The target is FAD assembly factor SdhE.

Target sequence: MQDRETRIKQLRYRAWRRGFREHDFLMGTFADQHLATASEADLGAFEALLDQADWDVYYWIVGQVPVPDRFQSPVMDRLQALSFTVETIRQTS

Starting binder sequence: SRAAKEARLRKSKKFRKTLKAYLKQFKREKASGDEELYKMAKRQEEFAKKLLKAVKRIIRELERELA

Modelled complex:
Amino acid sequence: MQDRETRIKQLRYRAWRRGFREHDFLMGTFADQHLATASEADLGAFEALLDQADWDVYYWIVGQVPVPDRFQSPVMDRLQALSFTVETIRQTS
Amino acid sequence: SRAAKEARLRKSKKFRKTLKAYLKQFKREKASGDEELYKMAKRQEEFAKKLLKAVKRIIRELERELA
């Protein structure tokens, strides 16, 4: 069993290395801001997203593909809200 | 509504703070000597700079409307 602090550091590292700029930013920013105080359920939900195919997760987050029921979570809600904020800012510029 | 504009202003200021912190971090990472980290930090710095410029404009407009 990996201790919590080490697990969070590894999740934060993984989050920033998804392979394309916006997905890196969304996952990495979420991890930096939320994982240190996340519930065990939310840590697990985030880790499960990192284990999925990156393009599938990205399209769920940006709202182009419906989120499968098993990935519905407060983590997904916050990622979608962050994605909406980023997109709104980009369109305003 | 005024309440909606105030909420957007608070959210925008929080995001501006986050972007400024990341720009400092990316600058340090570019100076690290790690080639892969440099490439990632440079791309993310460029993205964060664009977002920061845009959110600063949004904040200025909201403050003017709420004055």
């Amino acid at each position: 069993m990996q201790d919590r602090e080490t697990r969070i550091k590894q999740l934060r590292y993984r989050a920033w290395r998804r392979g394309f700029r916006e997905h890196d930013f969304l996952m990495g920013t979420f991890a930096d801001q939320h994982l240190a105080t996340a519930s065990e359920a939310d840590l697990g939900a985030f880790e499960a997203l990192l284990d999925q195919a990156d393009w599938d997760v990205y399209y769920w987050i940006v709202g182009q593909v419906p989120v499968p029921d098993r990935f519905q979570s407060p983590v997904m809600d916050r990622l979608q809200a962050l994605s909406f904020t980023v997109e709104t800012i980009r369109q305003t510029s | 509504s005024r309440a909606a504009k105030e909420a957007r202003l608070r959210k925008s200021k929080k995001f501006r703070k986050t972007l400024k912190a990341y720009l400092k971090q990316f600058k340090r990472e570019k100076a690290s000597g790690d080639e892969e980290l440099y490439k990632m930090a440079k791309r993310q710095e460029e993205f964060a700079k664009k977002l920061l410029k845009a959110v600063k404009r949004i904040i200025r407009e909201l403050e003017r409307e709420l004055a």

All structures and effects on binding described here are computed predictions, not measurements.

## Candidate 1: Y22→K

What Y22→K does to predicted binding is leave it about as it is. Y22, on the binder's first helix, rests against target W16, T29 and D32 and hydrogen-bonds to D32. The lysine version cannot be placed reliably on the target, so contacts cannot explain the tie. The starting design remains the incumbent, the best design so far.

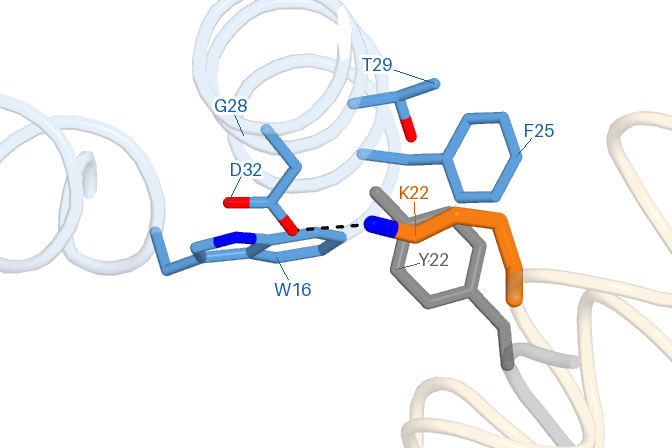
Y22→K beside target W16, F25, G28, T29 and D32, with the old side chain gray, the new one orange and target residues blue. These views use one predicted model apiece and draw its polar contacts as dashes; a bond that most other predictions lack is treated as absent in the text.

## Candidate 2: K11→L

Our model estimates that K11→L diminishes binding. K11, on the first helix, has no steady partner on the target, and the leucine complex is too uncertain to interpret. A hydrophobic side chain may be unwelcome here. Lysine stays.

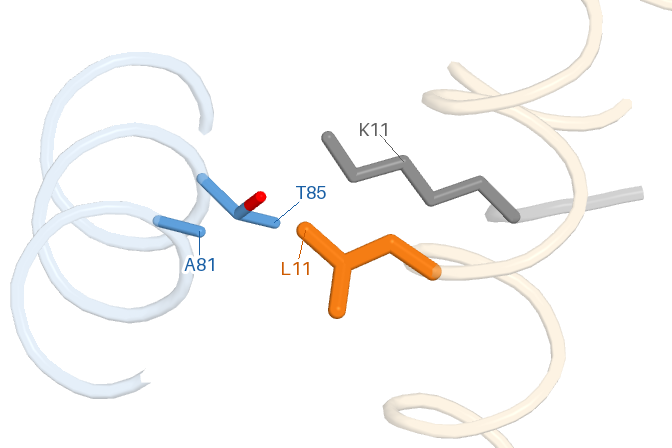
K11→L with target A81 and T85.

## Candidate 3: Q44→L

Versus the incumbent, Q44→L is predicted to bind about equally well. On the binder's second helix, Q44 lies against target W16 and hydrogen-bonds to the backbone of target R21. Leucine touches both but cannot form that bond. Elsewhere, binder Y22 gains contact with target F25, while binder T18 loses its hydrogen bond to target Q33. Added packing may offset the lost bonds, and the change is not kept.

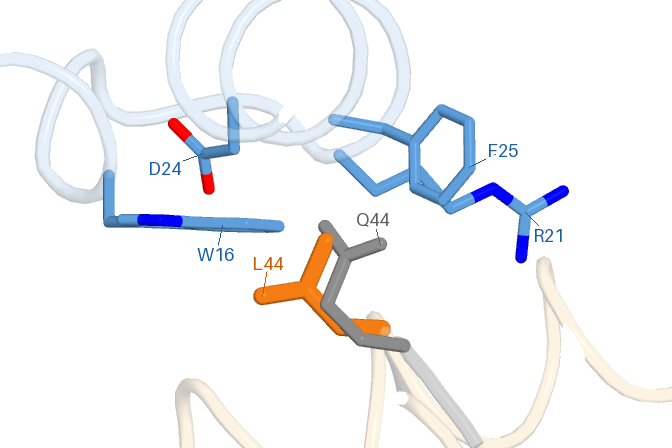
Q44→L with target W16, R21, D24 and F25.

## Candidate 4: I58→R

The sequence containing I58→R is expected to bind about as tightly as before. I58, late in the second helix, sits against target I89 and T92, whereas arginine only grazes these and T88. Binder T18 also loses its bond to target Q33, and binder F47 its contact with target R90. These losses carry no evident cost, but the incumbent stands.

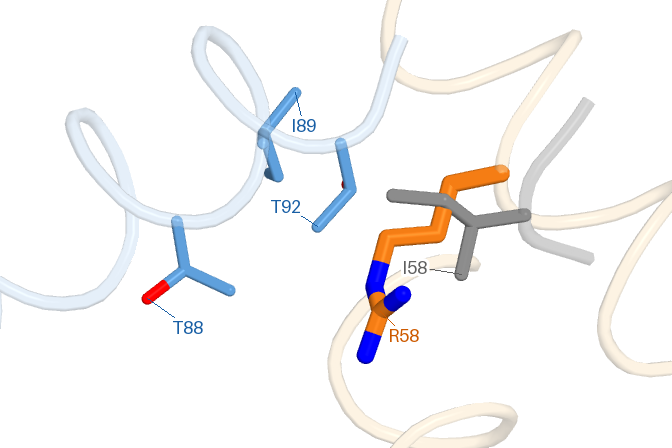
I58→R with target T88, I89 and T92.

## Candidate 5: R57→E

The R57→E mutant should bind the target much as the incumbent does. R57, on the second helix, touches S93, the target's last residue, while glutamate finds no lasting partner. Apparently neither this contact nor the sign of the charge matters much. Arginine is retained.

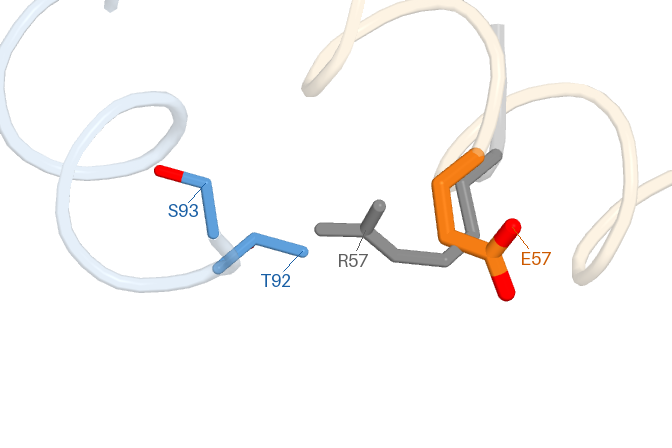
R57→E with target T92 and S93.

## Candidate 6: L19→I

What L19→I does to modelled binding is weaken it. L19, on the first helix, leans on the ring of target F25, and the isoleucine version has no dependable placement. Isoleucine is the same size but branches nearer the backbone, which suggests that shape matters here as well as hydrophobicity. Leucine stays.

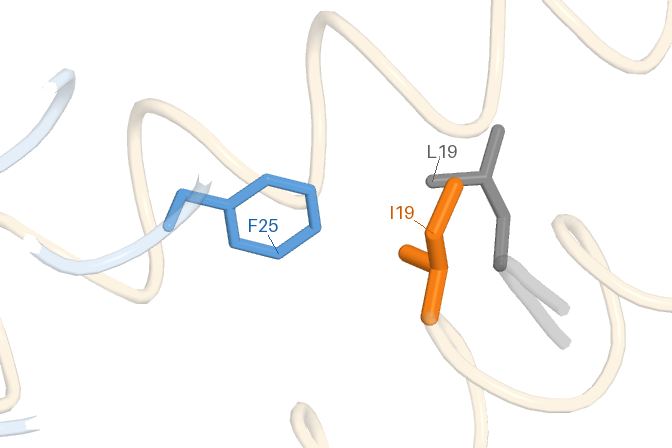
L19→I with target F25.

## Candidate 7: T18→Y

Our model estimates that T18→Y reduces binding. The hydroxyl of T18, on the first helix, hydrogen-bonds to target Q33. Tyrosine carries its hydroxyl much farther out, on a ring that may not fit, though there is no trustworthy structure to confirm this. The change is dropped.

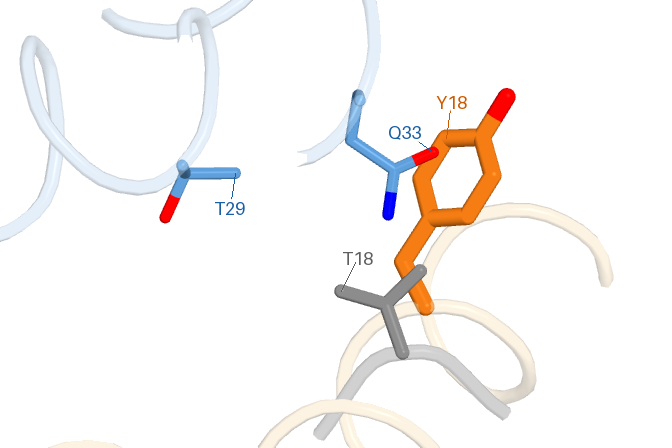
T18→Y with target T29 and Q33.

## Candidate 8: K11→Y

Versus the incumbent, K11→Y is predicted to bind worse. Binder K11 has no stable target contact to lose, and the tyrosine complex is unresolved, so contacts offer no explanation. Together with the leucine result, this hints that position 11 disfavors largely hydrophobic side chains. Lysine again stays.

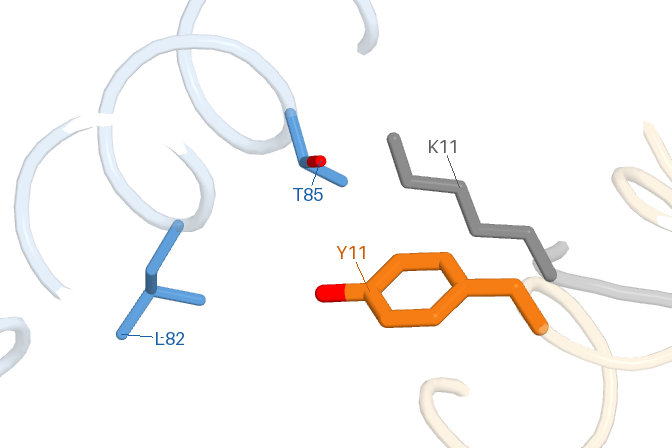
K11→Y with target L82 and T85.

## Candidate 9: L51→W

The sequence containing L51→W is expected to bind the target more loosely. L51, on the second helix, nestles among target F25, V86, I89 and R90. With tryptophan, the model settles on no clear arrangement. Leucine probably fills this mostly hydrophobic site already, leaving too little room for a double ring, and it is retained.

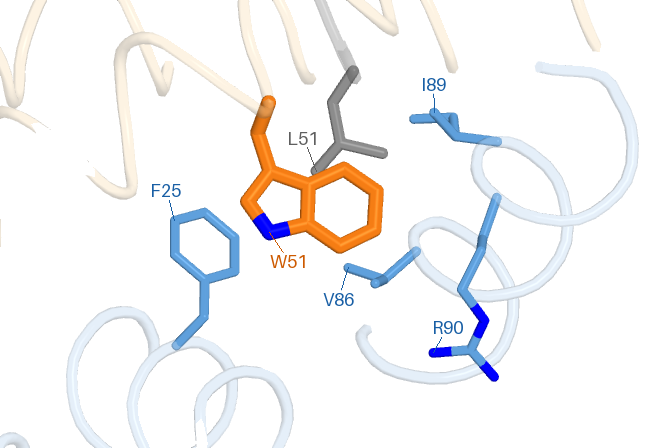
L51→W with target F25, V86, I89 and R90.

## Candidate 10: Q44→H

The Q44→H mutant should bind the target far more avidly than the incumbent. Histidine preserves the contact with target W16 and exchanges glutamine's bond to the target R21 backbone for packing and a hydrogen bond with target D24. Binder R43 also comes to rest on target R21, while binder T18 loses its bond to target Q33.

Histidine plausibly suits both neighbors, offering a compact aromatic ring to the tryptophan and a hydrogen-bond donor to the aspartate. Leucine, which only tied, offers neither. Q44→H is carried forward in the new incumbent.

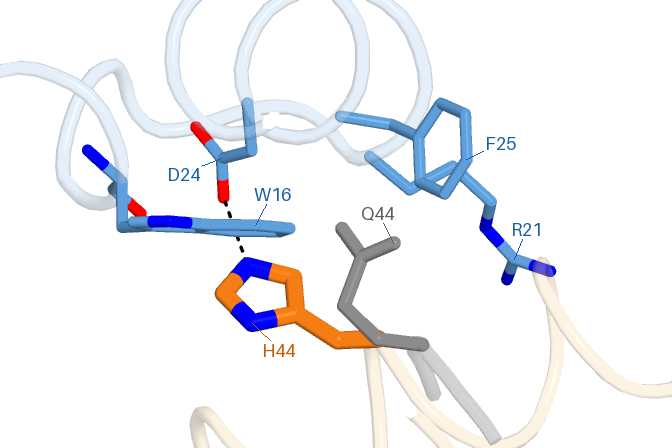
Q44→H with target W16, R21, D24 and F25.

## Candidate 11: L37→Y

What L37→Y does to computed binding is weaken it. L37, early in the second helix, only brushes target R17, and tyrosine does no more. The contacts do not account for the loss, and the change is discarded.

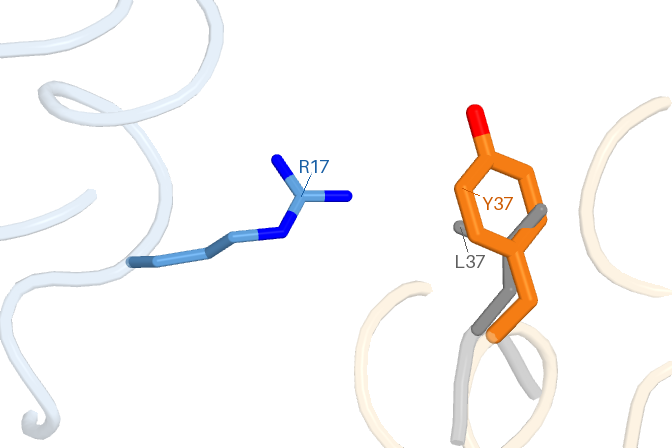
L37→Y with target R17.

## Candidate 12: H44→Y

Our model estimates that H44→Y greatly diminishes binding. Like histidine, tyrosine contacts target W16 and D24 and hydrogen-bonds to D24, and it even adds a bond to the W16 backbone. However, the surrounding interface shifts. Binder F15 leaves target F25 for T85 and V86, and binder A48 meets target F25. Binder F26 and R43 lose contact with target W16 and R21, respectively.

The longer side chain seems to make its own contacts at the expense of others, so a bond to target D24 is not sufficient. Histidine stays.

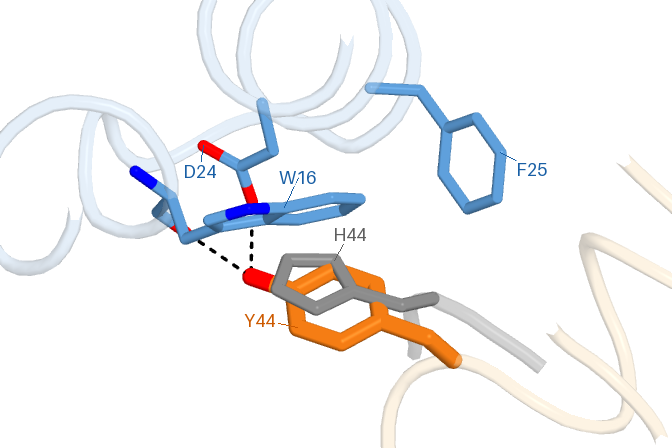
H44→Y with target W16, D24 and F25.

## Candidate 13: F15→M

Versus the incumbent, F15→M is predicted to bind better. F15, on the first helix, touches target F25 and I89. In this comparison methionine holds only I89, while binder L51 regains a contact with target I89 that it had in the starting design. A flexible hydrophobic chain may let its neighbors settle better than a rigid ring does. F15→M joins Q44→H in the incumbent.

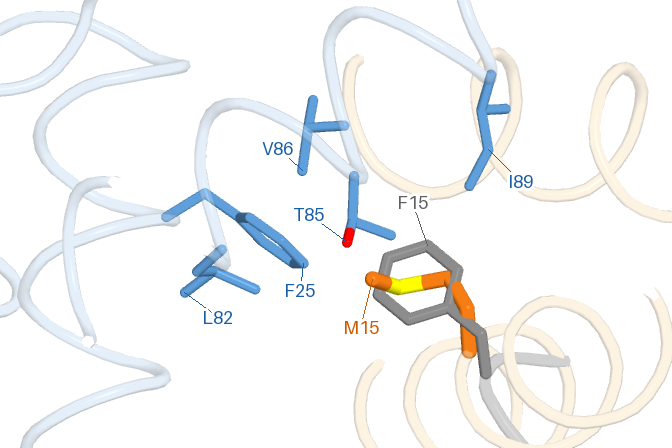
F15→M with target F25, L82, T85, V86 and I89.

## Candidate 14: I58→L

The sequence containing I58→L is expected to bind the target more tightly. In the incumbent, binder I58 reaches only target I89, whereas leucine reaches both I89 and T92. Branching farther from the backbone may help it span the two, which arginine merely grazed. I58→L is carried forward too.

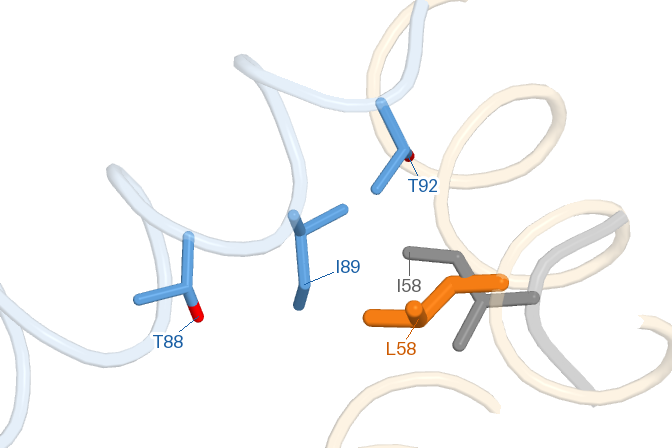
I58→L with target T88, I89 and T92.

## Candidate 15: S12→V

The S12→V mutant should bind the target far less avidly than the incumbent. Neither side chain at this first-helix position makes steady contact with the target. Yet interactions modelled elsewhere in the current incumbent disappear: binder M15 against target F25, the hydrogen bond from binder H44 to the target W16 backbone, and the salt bridge from binder E46 to target R21. The effect is presumably indirect, with the branched valine disturbing how the binder's helices sit. Serine is retained.

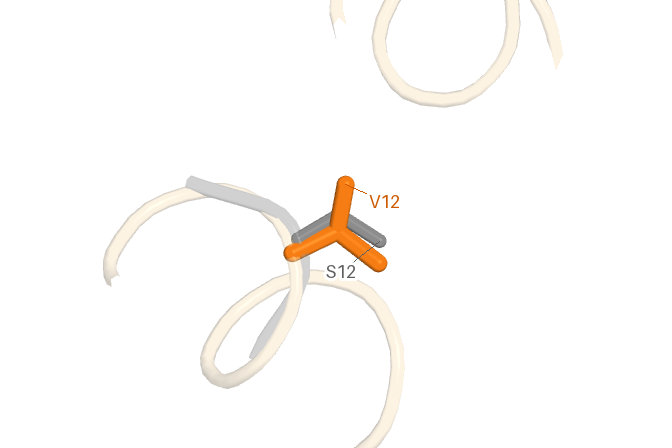
S12→V, with no target residue near enough to be drawn.

## Candidate 16: K11→Q

What K11→Q does to predicted binding is leave it essentially unchanged. Binder K11 now skims target T85, and glutamine does likewise. Given the earlier losses with leucine and tyrosine, the position appears to prefer a flexible polar side chain without needing a charge. The incumbent stands.

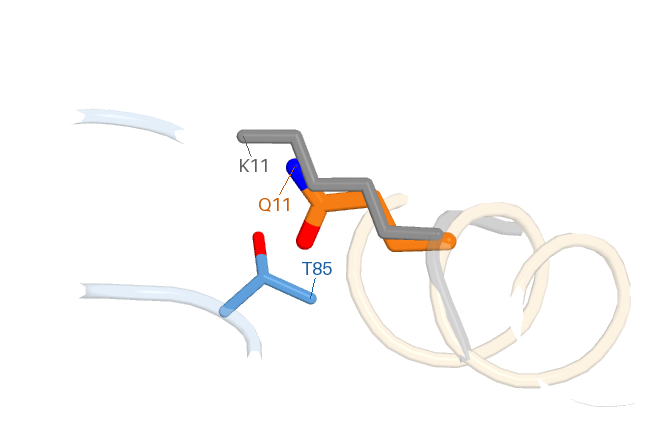
K11→Q with target T85.

## What SdhE wants from a binder

The best design overall is F15→M/Q44→H/I58→L. It is predicted to bind far better than the starting design, and its interface is modelled with confidence.

Final binder sequence: SRAAKEARLRKSKKMRKTLKAYLKQFKREKASGDEELYKMAKRHEEFAKKLLKAVKRLIRELERELA

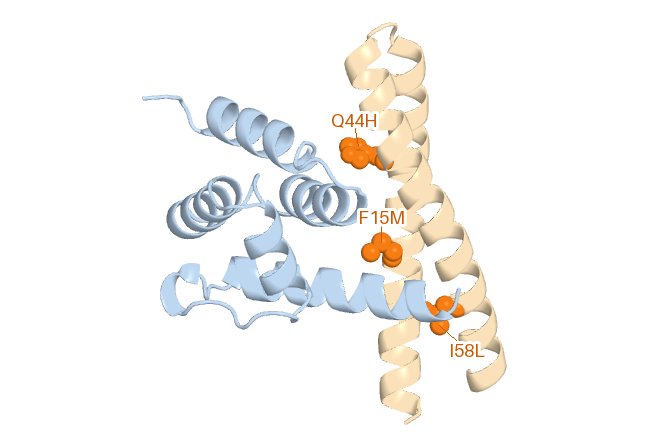
The whole final complex, with the target pale blue, the binder pale orange and the side chains of F15→M/Q44→H/I58→L as orange spheres.

The predictions favor covering the target's hydrophobic surface around F25, V86 and I89 with well-fitted nonaromatic side chains: methionine at binder position 15 and leucine at 19, 51 and 58, alongside V55. Shape counts, since isoleucine fares worse at 19 and 58, as do phenylalanine at 15 and tryptophan at 51.

Beside target W16 and D24, they favor a compact ring that can hydrogen-bond, and histidine at binder position 44 gives the largest predicted gain. Binder Y22 and F26 also lie against W16, and Y22 bonds to target D32, although the tie with lysine leaves the need for tyrosine uncertain. Binder F47 covers target R21, E22 and F25, while binder R43 and E46 form salt bridges with target D24 and R21, respectively. No candidate tests these last three positions.

Finally, the predictions favor keeping the small serine at binder position 12 and a flexible polar residue at 11, although neither has much contact with the target. Their strongest warnings are against valine at 12 and tyrosine at 44, both of which disrupt modelled contacts well beyond the changed residue.